# Side-chain swaps in a minibinder for a MerR family regulator

The target is a bacterial MerR family transcriptional regulator.

Target sequence: MDIKAQKEWLRIGQVARRLDISVETIRMYERAGLFIPQRLENGQRVYDEEDVHWLSCIRKLINEQGLNIEGVRRLLSLLPCWELKPCSSESMQSCPAYTGTYKKPCWMMKDELAIECQQADCRTCAVYRSAARCDNLKVLLFRHIAAGSSKA

Starting binder: GDDDEDDEEDEAAHRARLRDLRAEYGYEGLSALEQAIFFLRHQILMLEYFARQVRKADLSPKSKKFLLKIAEKRIKRYKAYLQARLDAQ

A model of the two together, with the target as the first chain:
């Protein structure tokens, strides 16, 4: 059975109403690269509950913490992708996500990442999904600290 | 130099520090303690570079305050964790 057939999808208007924001605001977050929309086979943009949570998180960072878009991008650049997704190859050494030399999250610069990340679907990647599932982004950003420690 | 030239030099120095750190530890054969020490040292370098870049960036004052608070708290914590591991040898 197709697992997707049991998932309830929302459309952009429904998401806008649930979050009490304009459709234009949602599209602006998407254009800014903070949010990756899901598309169905027919090209229609659809949203799930995790998308609503992530969009709500973005709105709180901007409205409650006072970050602008660039501030959010820089915060997300701190996501520890190597802790959330296996990455032990030599290519990790030169990867801008690993070296921290880019000022935005890895899903916004896919073509410049290691080959295994270039071939992955960022929307389903543990890095993006970990950010999208946060009610407390600070906790999420540092949840997997010291994965190389025996006391982890 | 200009801010752009200083940024390029800082980035190059940062990349060099990360390369030197990796060369010191290698990719294989690390004990669990060595892996933890490497991780902490890598993270401290990353966060120090991040904080320097945030201080220079054209960001709102609230963005700078928020981002620097996160970075500085984590650097302090990781330095304490690092020292504990170094003391354990």
């Amino acid at each position: 059975m197709d697992i997707k057939a049991q998932k309830e999808w929302l459309r952009i208007g429904q998401v806008a109403r649930r979050l009490d924001i304009s459709v234009e605001t949602i599209r602006m977050y998407e254009r800014a690269g903070l949010f990756i929309p899901q598309r169905l086979e027919n090209g229609q943009r659809v949203y799930d509950e995790e998308d609503v949570h992530w969009l709500s998180c973005i709105r709180k960072l901007i409205n409650e913490q006072g970050l602008n878009i660039e501030g959010v991008r820089r915060l997300l650049s701190l996501l520890p992708c190597w802790e959330l997704k296996p990455c032990s190859s030599e290519s990790m050494q030169s990867c801008p996500a690993y070296t921290g030399t880019y000022k935005k999250p890895c899903w916004m610069m896919k073509d410049e990442l290691a080959i295994e990340c270039q071939q992955a679907d960022c929307r389903t990647c543990a890095v993006y999904r970990s950010a999208a599932r946060c009610d407390n982004l600070k906790v999420l950003l540092f949840r997997h600290i010291a994965a190389g420690s025996s006391k982890a | 130099g200009d801010d752009d030239e200083d940024d390029e030099e800082d980035e190059a120095a940062h990349r060099a520090r990360l390369r030197d750190l990796r060369a010191e530890y290698g990719y294989e054969g690390l004990s669990a303690l060595e892996q933890a020490i490497f991780f902490l040292r890598h993270q401290i370098l990353m966060l120090e570079y991040f904080a320097r870049q945030v201080r220079k960036a054209d960001l709102s004052p609230k963005s700078k305050k928020f981002l620097l608070k996160i970075a500085e708290k984590r650097i302090k914590r990781y330095k304490a964790y690092l020292q504990a591991r170094l003391d354990a040898q």

All structures and outcomes here are computed predictions, plausible but untested by experiment.

## 1. Position 70

With asparagine in place of the binder's Ile70, the mutant scores below the incumbent, the best design so far, which stays. Isoleucine only grazes the target's Leu75 and Phe142, while asparagine rests against Phe142. A polar amide may be poorly suited to such greasy neighbors.

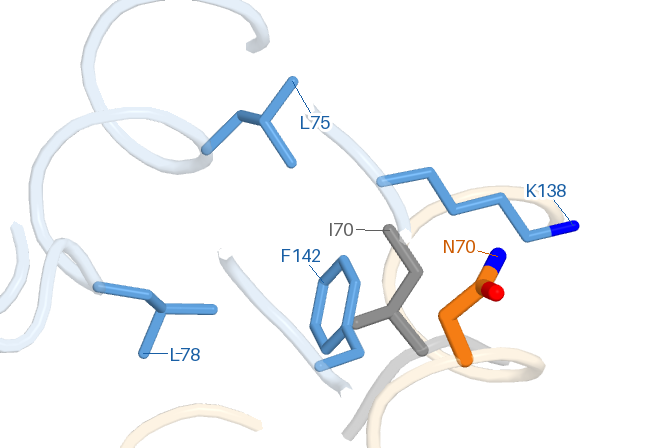
Asparagine in place of binder Ile70, near target Leu75 and Phe142, with the old side chain gray, the new one orange and target residues blue. Only one of the repeated predictions is pictured each time, with dashes for its possible hydrogen bonds; the text counts only contacts that most of the models share.

## 2. Position 78

Phenylalanine in place of the binder's Tyr78 leaves predicted affinity about level, and the swap is not kept. Either ring lies against the target's Ile145, so the hydroxyl seems dispensable in this design.

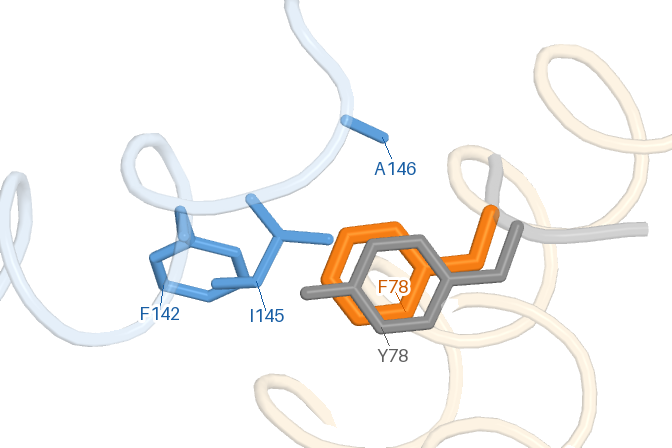
Phenylalanine in place of binder Tyr78, near target Phe142 and Ile145.

## 3. Positions 42, 47, 50 and 67

This mutant puts asparagine in place of the binder's His42, proline in place of Leu47, tryptophan in place of Phe50 and alanine in place of Leu67. It scores far below the incumbent and is discarded.

No reliable pose emerges, so the new contacts are unknown. The old side chains met the target's Trp82, Tyr98, Arg74, Leu75 and Leu78. Proline could disrupt the binder's second helix and alanine could leave a cavity, but no single swap can be blamed.

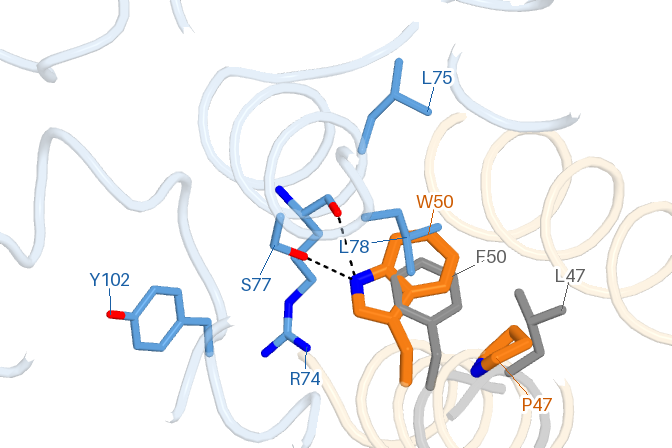
Tryptophan in place of binder Phe50 and proline in place of Leu47, near target Arg74, Leu75 and Leu78.

## 4. Position 74

Valine in place of the binder's Arg74 is predicted to be harmless but no help, so arginine stays. Arginine leans on the target's Phe142, and valine reaches both Phe142 and Ile145. This nonpolar patch apparently has no need of the positive charge.

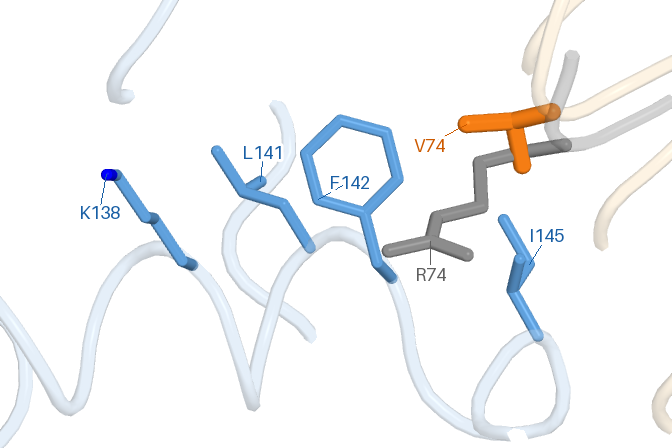
Valine in place of binder Arg74, near target Phe142 and Ile145.

## 5. Positions 43, 50, 59 and 66

Here the binder has glycine in place of Gln43, methionine in place of Phe50, phenylalanine in place of Leu59 and tyrosine in place of Phe66. Predicted affinity falls, and the incumbent stands.

Glycine gives up contact with the target's Trp82, while the other new side chains keep their predecessors' partners. Glycine's flexibility in a helix could be costly, as could a tyrosine hydroxyl near the target's Leu67 and Leu75.

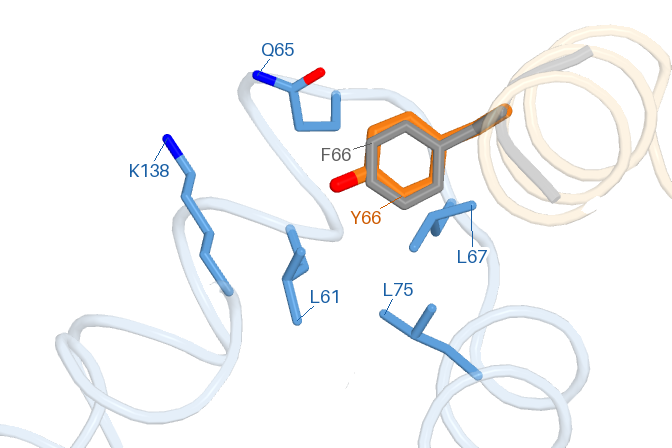
Tyrosine in place of binder Phe66, near target Gln65, Leu67 and Leu75.

## 6. Positions 12, 22, 46 and 49

The binder takes glutamate in place of Ala12, tyrosine in place of Arg22, serine in place of Met46 and histidine in place of Tyr49. The mutant scores about even with the incumbent and is not adopted.

The pose shifts. Serine trades methionine's contacts with the target's Trp82 and Tyr98 through Gly100 for Tyr102, and histidine only brushes target Gly100 and Thr101. The new tyrosine hydrogen-bonds to the backbone of target Gln93, perhaps compensating. Position 12 stays off the interface.

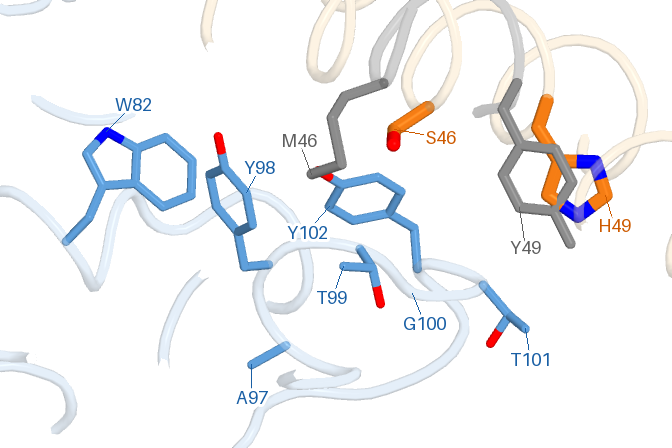
Serine in place of binder Met46 and histidine in place of Tyr49, near target Trp82 and Tyr98 through Tyr102.

## 7. Positions 15, 38, 39 and 59

This binder carries glutamate in place of Arg15, tryptophan in place of Phe38, tyrosine in place of Phe39 and valine in place of Leu59. The calculation shows no clear preference, so the incumbent remains.

In a shifted pose, tryptophan settles against the target's Gln93 and Tyr98, and tyrosine hydrogen-bonds to its Trp82 and Glu83. Meanwhile, glutamate loses arginine's hold on target Thr101, and valine no longer reaches target Arg74. Gains and losses may cancel.

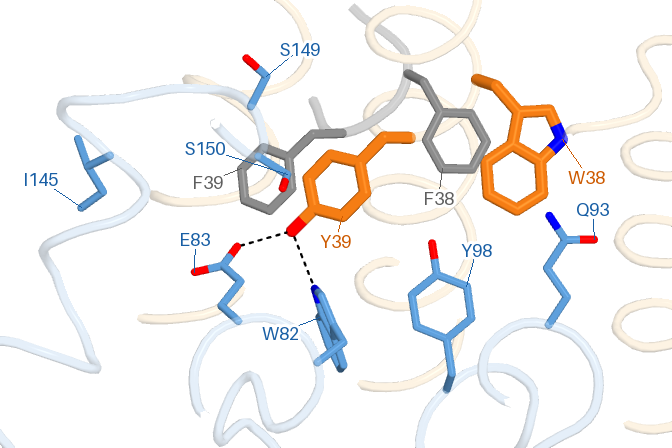
Tyrosine in place of binder Phe39 and tryptophan in place of Phe38, near target Trp82, Glu83, Gln93 and Tyr98.

## 8. Position 49

Glutamine in place of the binder's Tyr49 makes little difference to predicted binding and is not retained. It keeps the target's Thr101 but loses Gly100, and the binder's first helix sheds contacts with the same loop. An aromatic ring seems optional here.

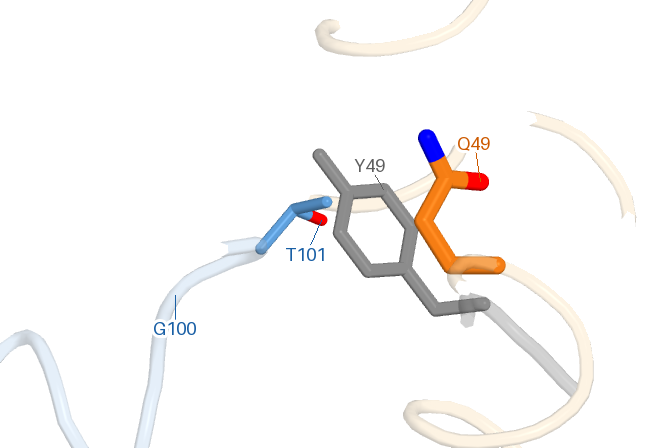
Glutamine in place of binder Tyr49, near target Gly100 and Thr101.

## 9. Position 46

On its own, serine in place of the binder's Met46 is predicted to be neutral, and methionine stays. Broad packing against the target's Trp82 and Tyr98 through Gly100 gives way to a hydrogen bond with the Thr99 backbone. As in mutant 6, the site appears to tolerate a small polar side chain.

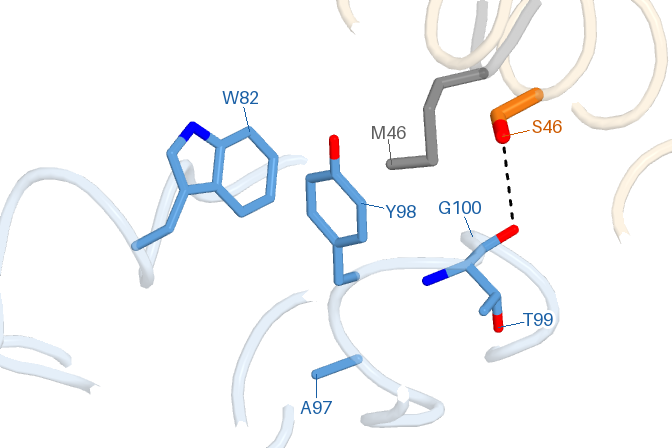
Serine in place of binder Met46, near target Trp82, Tyr98, Thr99 and Gly100.

## 10. Positions 11, 32, 49 and 63

The binder receives glycine in place of Glu11, methionine in place of Ala32, lysine in place of Tyr49 and proline in place of Ser63. The combination is predicted to weaken binding and is dropped.

The pose moves, glycine loses the target's Thr101, and lysine scarcely reaches it. Position 32 makes no lasting contact either way. Proline sits against target Gly66 and Leu67 but lacks serine's hydrogen bonds to target Asn68, a plausible contributor to the decline.

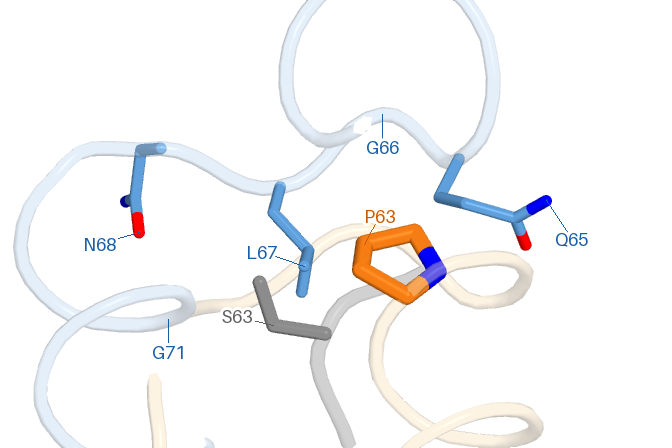
Proline in place of binder Ser63, near target Gly66, Leu67 and Asn68.

## 11. Position 15

With leucine in place of the binder's Arg15, predicted affinity holds steady and the incumbent is unchanged. Leucine forfeits a hydrogen bond to the target's Thr101 but nestles against both Thr99 and Thr101, suggesting that the bond is replaceable.

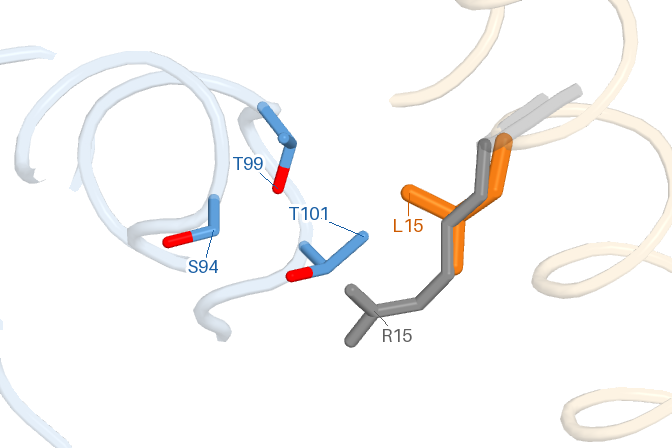
Leucine in place of binder Arg15, near target Thr99 and Thr101.

## 12. Position 39

Histidine in place of the binder's Phe39 is predicted to strengthen binding, and this mutant becomes the incumbent. Phenylalanine lay against the target's Glu83 and Ile145, whereas histidine turns to Trp82, which binder His42 and Met46 relinquish. Binder Arg77 also gains contact with target His144.

A smaller, more polar ring may fit better beside the tryptophan. Merely touching Trp82 is unlikely to be the whole explanation, since tyrosine did so in mutant 7 without a net gain.

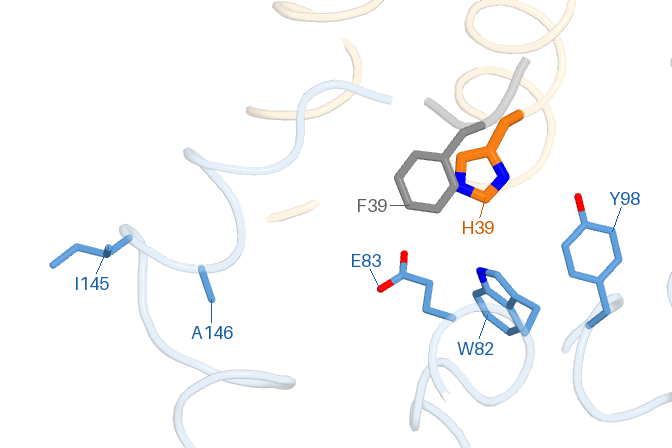
Histidine in place of binder Phe39, near target Trp82, Glu83 and Ile145.

## 13. Positions 39, 49, 63 and 66

Next come phenylalanine in place of the binder's His39, lysine in place of Tyr49, aspartate in place of Ser63 and tyrosine in place of Phe66. Predicted affinity falls sharply, and none is kept.

Phenylalanine still meets the target's Trp82, but restoring it undoes the previous swap. Aspartate bonds to the backbone of target Asn68 while losing the bond to its side chain. Tyrosine drops target Phe142, and lysine hardly reaches target Gly100. Several losses may be adding up.

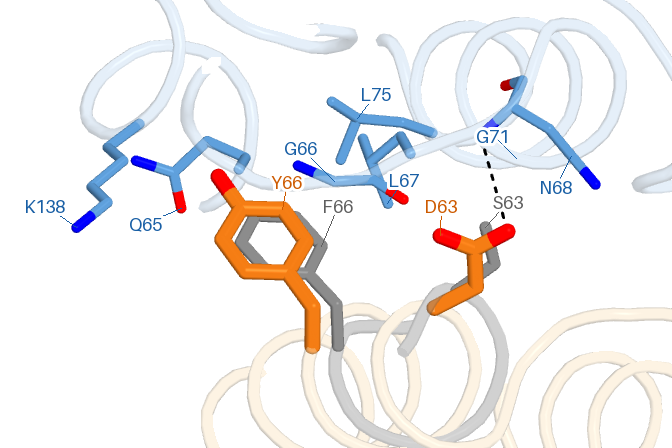
Tyrosine in place of binder Phe66 and aspartate in place of Ser63, near target Gln65, Leu67, Asn68 and Leu75.

## 14. Positions 7, 43, 53 and 85

This mutant has phenylalanine in place of the binder's Asp7, methionine in place of Gln43, phenylalanine in place of Gln53 and glutamine in place of Arg85. The calculation strongly disfavors it, leaving the incumbent in place.

Methionine preserves contact with the target's Trp82, and Phe53 packs more closely on target Arg74 and Lys103. Neither Phe7 nor Gln85 engages the target. Binder Tyr49 loses target Gly100, but the contacts do not account for so large a fall.

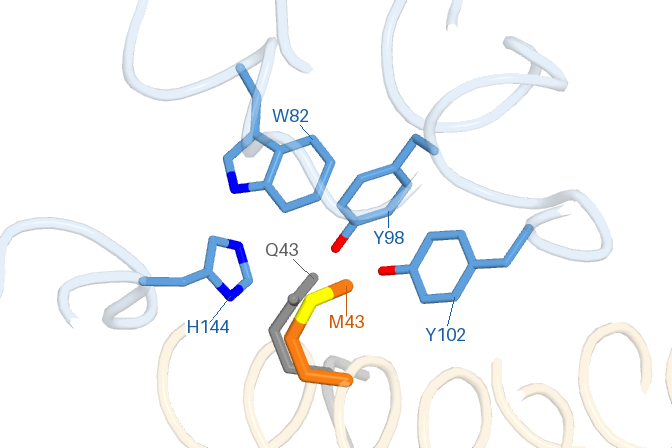
Methionine in place of binder Gln43, near target Trp82 and Tyr98.

## 15. Positions 15, 63, 67 and 77

The swaps are glutamine in place of the binder's Arg15, asparagine in place of Ser63, isoleucine in place of Leu67 and lysine in place of Arg77. Together they are predicted to be very harmful and are rejected.

Asparagine bonds to the backbone of target Gly66 and Asn68 but misses the Asn68 side chain. Isoleucine, branched close to its backbone, exchanges the target's Arg74 and Leu75 for its Leu67 and Gly71. Lysine loses arginine's hydrogen bond to target His144, and position 15 remains marginal. Altered fit along the binder's third helix may be responsible.

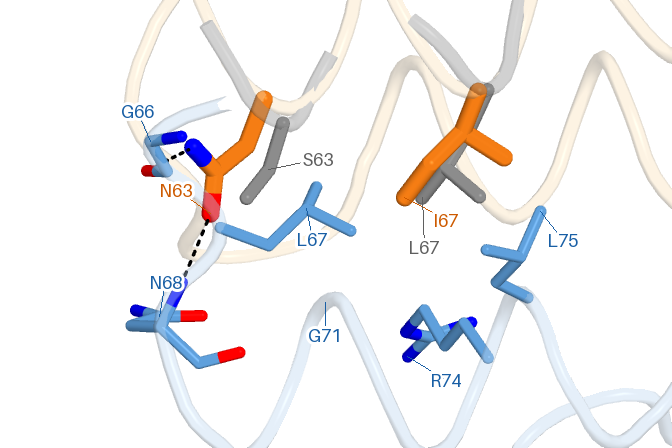
Asparagine in place of binder Ser63 and isoleucine in place of Leu67, near target Gly66, Asn68, Gly71, Arg74 and Leu75.

## 16. Positions 42, 70, 74 and 81

The binder gets glutamine in place of His42, valine in place of Ile70, methionine in place of Arg74 and threonine in place of Tyr81. Predicted affinity rises, and all four swaps pass into the new incumbent.

Methionine trades a hydrogen bond with the target's Leu140 backbone for packing across Leu141, Phe142 and Ile145. Valine moves from target Phe142 to Lys138, glutamine keeps target Tyr98 without histidine's backbone bond, and threonine skims target Ile145 and Ala146. A long, flexible, nonpolar methionine plausibly suits this patch, though no swap can be credited alone.

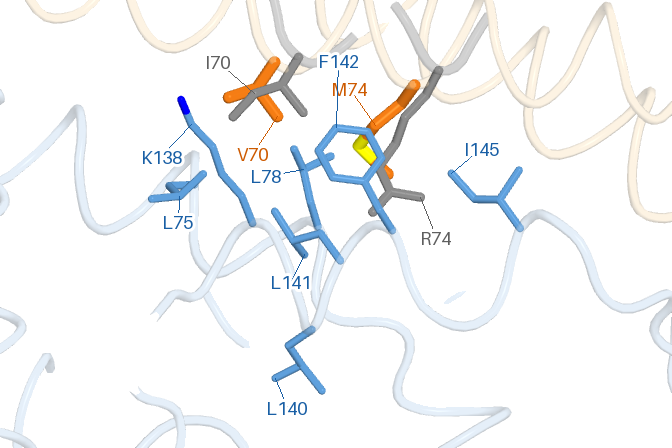
Methionine in place of binder Arg74 and valine in place of Ile70, near target Lys138, Leu141, Phe142 and Ile145.

## What the target wants

Mutant 16 is the best design overall. It carries His39, Gln42, Val70, Met74 and Thr81, has a confidently modelled interface, and scores far above the starting binder.

Final binder: GDDDEDDEEDEAAHRARLRDLRAEYGYEGLSALEQAIFHLRQQILMLEYFARQVRKADLSPKSKKFLLKVAEKMIKRYKATLQARLDAQ

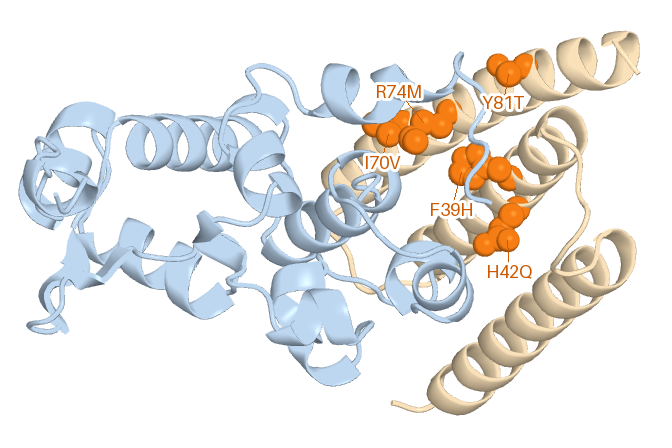
The final complex, with the target pale blue, the binder pale orange and side chains that differ from the start as orange spheres.

The predictions favor a largely nonpolar center. The binder's Phe50, Phe66 and Leu67 cover the target's Leu67, Leu75, Leu78 and Arg74, with binder Leu59 alongside. Binder Val70 meets target Lys138, while Met74 and an aromatic ring at 78 cover the patch around target Phe142 and Ile145.

Around this center, the calculation favors small or polar side chains at particular sites. Binder His39, the only swap predicted to help in isolation, lies against target Trp82 and ultimately hydrogen-bonds to target Tyr98, supported by binder Gln42 and Gln43. Binder Ser63 bonds to both the backbone and side chain of target Asn68. Binder positions 15, 46 and 49, facing the target's Thr99 to Thr101, are more forgiving.

The clearest swap to avoid is asparagine at binder position 70. Replacing the binder's Gln43, Phe50, Ser63, Phe66 or Leu67, or putting lysine at 49 or proline at 47, also accompanies weaker predicted binding, although those swaps appear only in combinations.